This site on the YlxR domain-containing protein from unclassified Armatimonadota poses a mixed chemical problem. Greasy side chains lie among charged and polar ones, spread over helices, strands and loops, so a nanobody must cover nonpolar surface without stranding polar groups away from water. All structures and binding changes here come from computation, and none has been measured in the laboratory.

Target: MSEPVRRCVVCKTRRPQRELLRLRSHPQGKTLVWGHRGVGRSAYACPETCQAAMMEPARLARALKRPISPDEIPLTI

Starting nanobody: QVQLQESGGGLVQAGGSLRLSCAASGSTSTLALMGWYRQAPGKQREFVAISVVDYTMYAGSVKGRFTISRDNAKNTVYLQMNSLEPEDTAVYYCNVLHRGKFYWGQGTQVTVSA

Predicted starting complex, target first:
């Protein structure tokens, strides 16, 4: 088992982490950052059909175990 | 508002190469997510490739043949398509995420003849 398996927050399919989009909650602040590098609780989504639906705040709040405000959603890198 | 302009499509023989470009205008900010999708006649739009800041992802059918890249200074994403096959024939759309919204281009036709 050399690769973590994660569940897409939209369709619930389990896939290797490297095959999913990752939106990471920064542990030291209430910010969300795209990327596979870094620490923090994350929401994952399939790139094929789930990327738009993962942006729903209620879905992100459930996956990240905290309230999510629109201000946190990344506008730029 | 973000406006997208795809270019680089055309007719090419099987085994050939094309390079698609998609320039995003209407924002000076670096875009977090830029990607390519395609739609062949009578089929659903399908994922091709996505570039995020620190990684890229590809559909299984194009891995090893297609390469996505970006120029952040120009807010432009590219798709280098090598070893083209007739099954790659489709309209190719670029897609960006800006300010929590997804934007799509008008599409550029790629036709691969036998």
């Amino acid at each position: 088992m050399s690769e973590p398996v994660r569940r897409c927050v939209v369709c619930k399919t389990r896939r290797p982490q490297r095959e999913l989009l990752r939106l990471r909650s920064h542990p030291q602040g209430k910010t969300l950052v795209w990327g596979h590098r870094g620490v923090g609780r994350s929401a994952y989504a399939c790139p094929e059909t789930c990327q738009a639906a993962m942006m729903e705040p209620a879905r992100l709040a459930r996956a990240l175990k905290r309230p999510i405000s629109p201000d946190e959603i990344p506008l730029t890198i | 508002q973000v406006q997208l302009q795809e270019s680089g499509g055309g007719l090419v023989q099987a085994g050939g190469s094309l390079r698609l470009s998609c320039a995003a205008s209407g924002s000076t900010s670096t875009l977090a997510l830029m990607g390519w999708y395609r739609q062949a006649p009578g089929k659903q739009r399908e994922f091709v490739a996505i570039s995020v800041v620190d990684y890229t992802m590809y559909a299984g059918s194009v891995k090893g043949r297609f390469t996505i890249s970006r120029d952040n200074a120009k807010n432009t994403v590219y798709l280098q398509m090598n070893s083209l096959e007739p099954e790659d024939t489709a309209v190719y759309y670029c897609n960006v995420l800006h300010r929590g919204k997804f934007y799509w281009g008008q599409g550029t036709q790629v036709t691969v003849s036998a």

Numbering is sequential along each chain rather than by an antibody scheme. Substitutions are always in the nanobody, and each step is compared with the parent, the best design up to that point.

S29N+I50M+Y55R is predicted to diminish binding. In the parent's CDR2, Ile50 touches target Pro47, while Tyr55 lies against target Leu21, Gly35 and His36 and hydrogen-bonds to the Arg22 backbone. Ser29, in CDR1, only grazes the target. An arginine may be unwelcome near target Arg22, but the variant cannot be placed reliably and no single cause can be assigned.

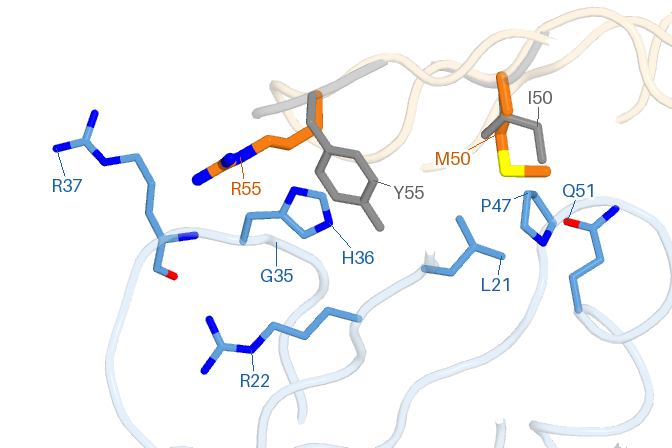
Y55R and I50M overlaid on the parent's pose near target Leu21, Arg22 and Pro47, with old side chains gray, new ones orange and target residues blue. The close-ups each come from a single predicted structure, whose polar contacts are dashed; the discussion ignores those that don't recur across predictions.

D54P+Y55F+F102Y gives a poorer predicted binder. The parent's Asp54 hydrogen-bonds to the backbone of target His36 and Arg37, and Phe102, in CDR3, meets Gln51 and Ala52. Removing both the Asp54 carboxylate and the Tyr55 hydroxyl plausibly costs hydrogen bonds, although the new pose is uncertain.

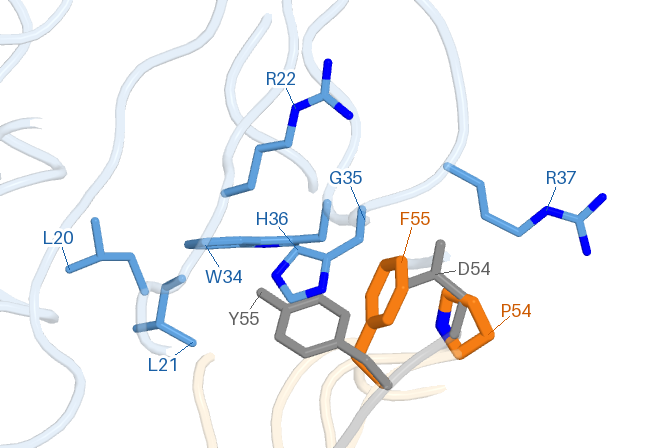
Y55F and D54P overlaid on the parent's pose near target Arg22, His36 and Arg37.

Y55H+L97V+G100A leaves predicted affinity about the same. It shrinks the ring at 55 and shortens CDR3's Leu97, which touches target Trp34 and Met55, while Gly100 has little contact to lose. Without a dependable pose, tolerance cannot be told from offsetting effects.

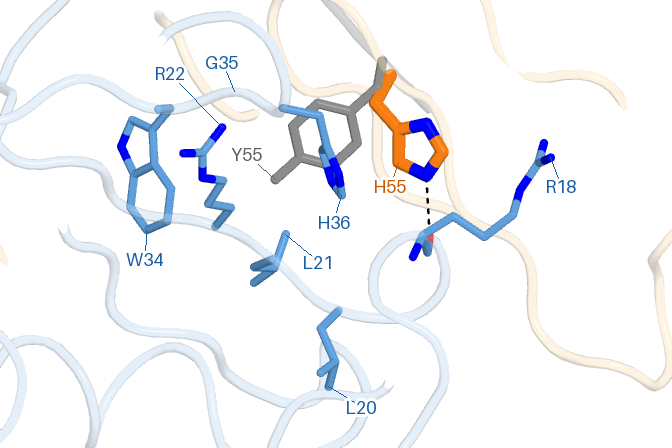
Y55H near target Leu21, Gly35 and His36.

S29F is computed to be neutral. The phenyl ring rests against target Thr76, which serine only brushes, but the added contact brings no evident gain and is not retained.

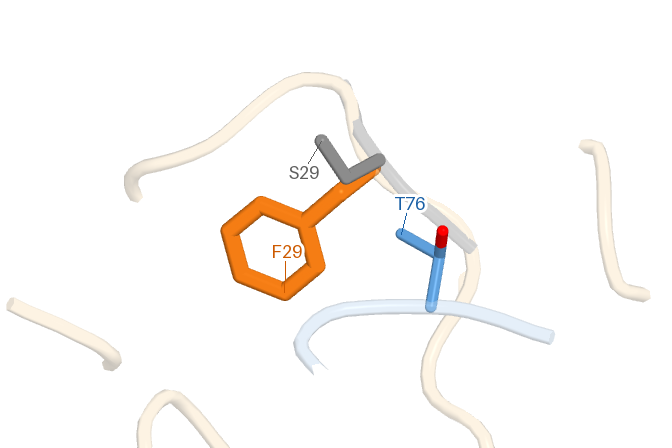
S29F beside target Thr76.

With L31Y+V53W+Y55M, predicted affinity falls. The parent's Val53 touches target Ile77, and Leu31 just reaches it. Larger aromatic side chains may crowd that spot, and methionine lacks the hydroxyl of Tyr55, but the geometry is too uncertain to separate these possibilities.

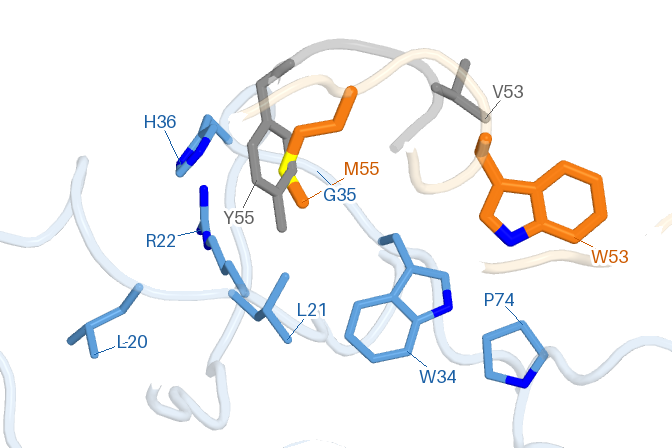
Y55M and V53W near target Leu21, Trp34 and His36.

M57Q is computed to be unfavorable. Met57, in CDR2, sits against target Glu19, Leu20, Leu21 and Pro47. The variant has no reliable pose, but a likely explanation is that an amide gives up water at this largely nonpolar patch without adequate compensation.

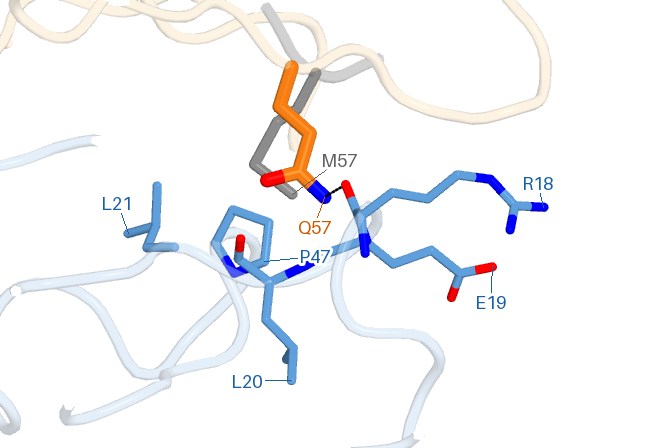
M57Q near target Leu20, Leu21 and Pro47.

M57L is predicted to boost binding and becomes the parent. Leucine meets the same target residues as methionine, while nanobody Ile50 loses its contact with Pro47. The contacts alone do not explain the gain, though a less flexible hydrocarbon side chain may suit the patch better.

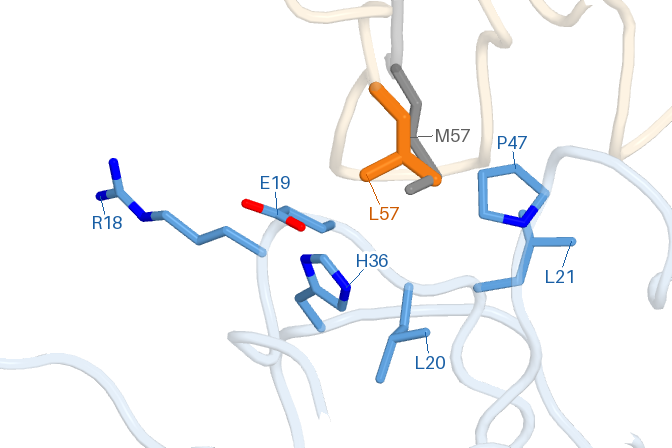
M57L near target Glu19, Leu20, Leu21 and Pro47.

L97K yields a poorer predicted binder. No trustworthy pose emerges, but the parent's Leu97 lies against target Trp34 and Met55, where burying a charged amine would probably be costly.

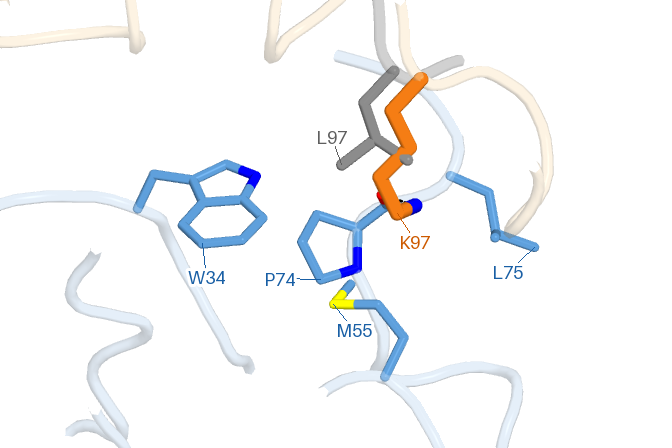
L97K near target Trp34 and Met55.

With L31P+Y55E+L57F, predicted affinity rises, and all three substitutions are carried forward. Phe57 keeps the leucine's contacts and also reaches target His36. Glu55 gives up the tyrosine's bond to the Arg22 backbone but hydrogen-bonds to both the backbone and side chain of His36.

Pro31 only skims target Leu75 to Ile77, where leucine had no steady contact. Its neighbors Thr30 and Ala32, however, now form backbone-to-backbone hydrogen bonds with Ile77 and Leu75, respectively, perhaps because proline stiffens CDR1 in a suitable shape. Meanwhile, nanobody Tyr37 loses its bond to the target's Pro47 backbone, Ile50 leaves Leu21, and Asp54 leaves Gly35. The gain belongs to the combination, since no substitution is tested alone.

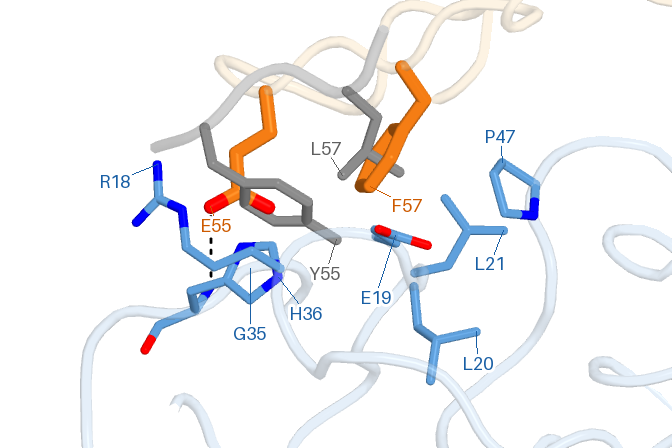
L57F and Y55E near target Leu21, His36 and Pro47.

A32G+V52K+E55D is predicted to diminish binding sharply. Glycine removes the methyl group lying against target Leu75 and Thr76, lysine brings charge to where Val52 meets Leu21 and Trp34, and aspartate shortens the reach toward His36. Any of these could contribute, and the pose is unresolved.

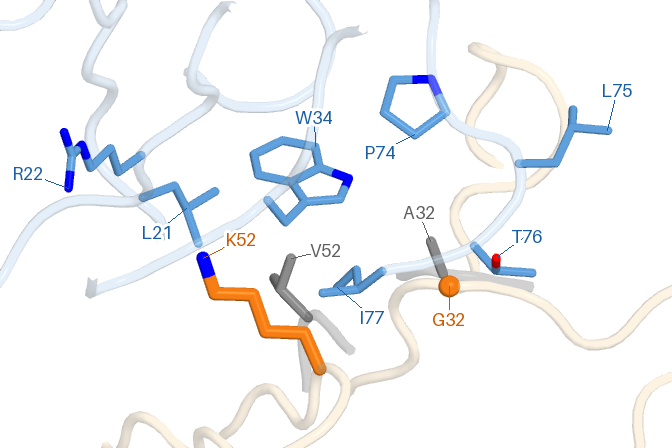
A32G and V52K near target Leu21, Trp34 and Leu75.

P31Q+A32S+L33R is computed to be strongly unfavorable, with no settled placement. It removes the proline and adds polarity to the CDR1 stretch that pairs with the target backbone. It also replaces Leu33, which touches target Trp34 and Met55, with a charged residue probably ill suited to those neighbors.

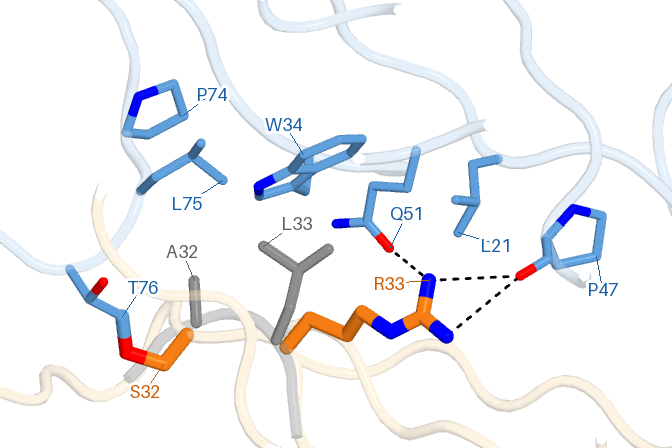
L33R and A32S near target Trp34 and Leu75.

I50Y makes a far poorer predicted binder. Ile50 contacts target Gln51 in this parent. The variant's pose is unreliable, but the large ring may simply not fit.

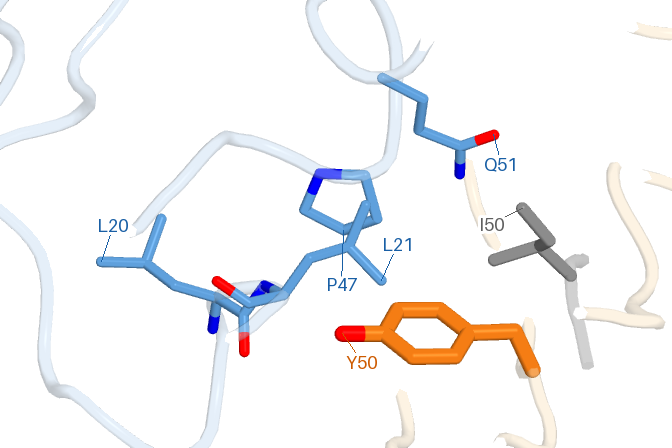
I50Y near target Pro47 and Gln51.

Predicted affinity falls steeply with L33M+F57S+F102L. Serine cannot cover target Leu20, Leu21 and Pro47 as Phe57 does, which fits the earlier loss with glutamine. However, the side chains facing target Trp34 and Met55 (Leu33) and Ala52 (Phe102) also change, and no firm pose apportions the effect.

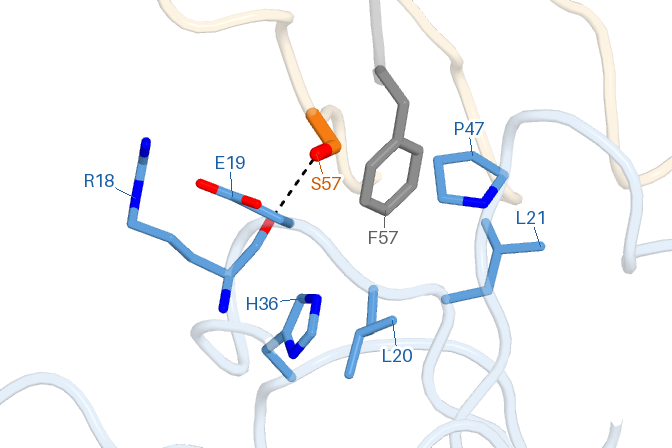
F57S near target Leu20, Leu21 and Pro47.

V52A is predicted to diminish binding greatly. Valine touches target Leu21 and Trp34, and trimming it to a methyl group presumably leaves a gap, although the variant cannot be positioned with confidence.

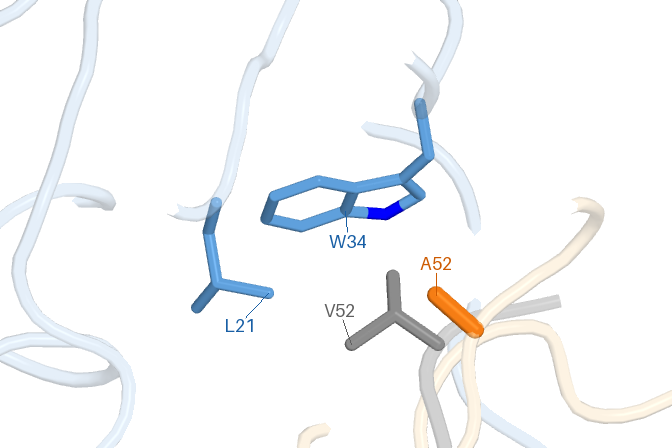
V52A near target Leu21 and Trp34.

L33D is computed to be highly unfavorable. The pose is again doubtful, but exchanging leucine for a carboxylate beside target Trp34 and Met55 probably sacrifices nonpolar contact and adds a desolvation cost.

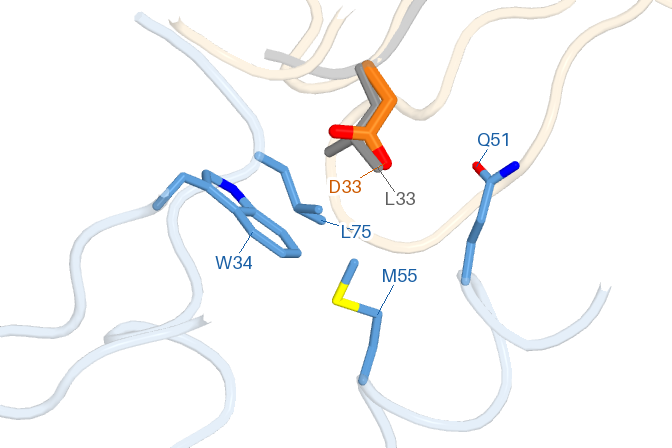
L33D overlaid on the parent's pose near target Trp34 and Met55.

R99Q has little effect on predicted affinity and is not retained. Both side chains make only glancing contact with target Leu75, suggesting that this CDR3 charge contributes little.

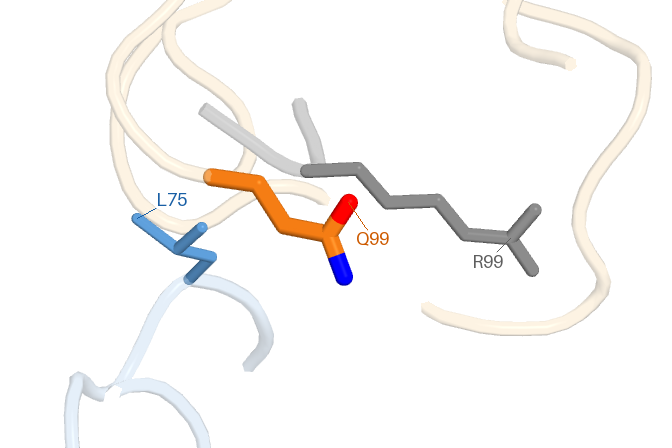
R99Q beside target Leu75.

I50V gives a better predicted binder and is kept. Valine lightly touches target Pro47 and Gln51, where isoleucine pressed against Gln51, and nanobody Leu33 loses contact with Met55. Added contact therefore does not explain the gain. Together with the loss on I50Y, it suggests limited room at position 50.

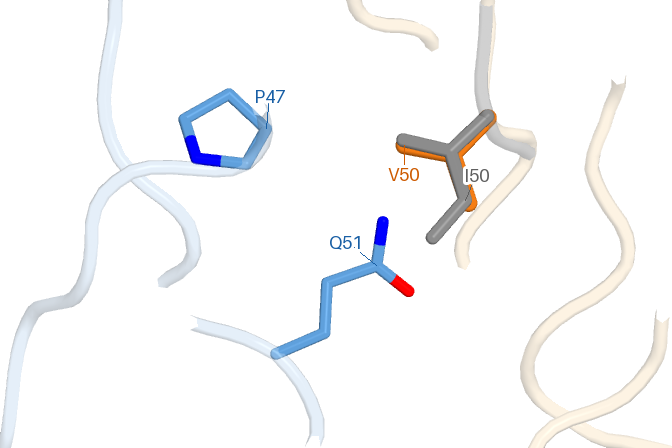
I50V near target Pro47 and Gln51.

The best design overall carries L31P+I50V+Y55E+M57F relative to the start. It is a far better predicted binder, and its interface is modelled with confidence.

Final nanobody: QVQLQESGGGLVQAGGSLRLSCAASGSTSTPALMGWYRQAPGKQREFVAVSVVDETFYAGSVKGRFTISRDNAKNTVYLQMNSLEPEDTAVYYCNVLHRGKFYWGQGTQVTVSA

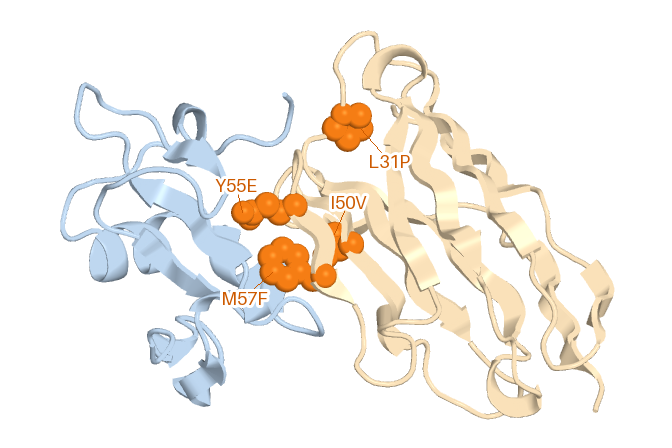
The final complex, with the target pale blue, the nanobody pale orange and the side chains that differ from the start as orange spheres.

The predictions favor a well-fitted nonpolar center. Position 57 does best with leucine or, in combination, phenylalanine over target Leu20, Leu21 and Pro47. Val52 covers target Leu21 and Trp34, Leu33 and Val53 also meet Trp34, and Leu97 lies against Gln51, Ala52 and Met55. Position 50 prefers the compact valine.

Around this center, the favored design pairs the backbone of Thr30 and Ala32 with target Ile77 and Leu75, with proline at 31, and hydrogen-bonds Glu55 to target His36, though these features are supported only as a set. In the framework, Tyr37 hydrogen-bonds to target Gln51 and Phe47 covers Pro47 and Glu48. The substitutions tried at 29 and 99 make little difference. The predictions argue against charge at 33 or 97, a polar side chain at 57, a smaller one at 52 and a bulky ring at 50.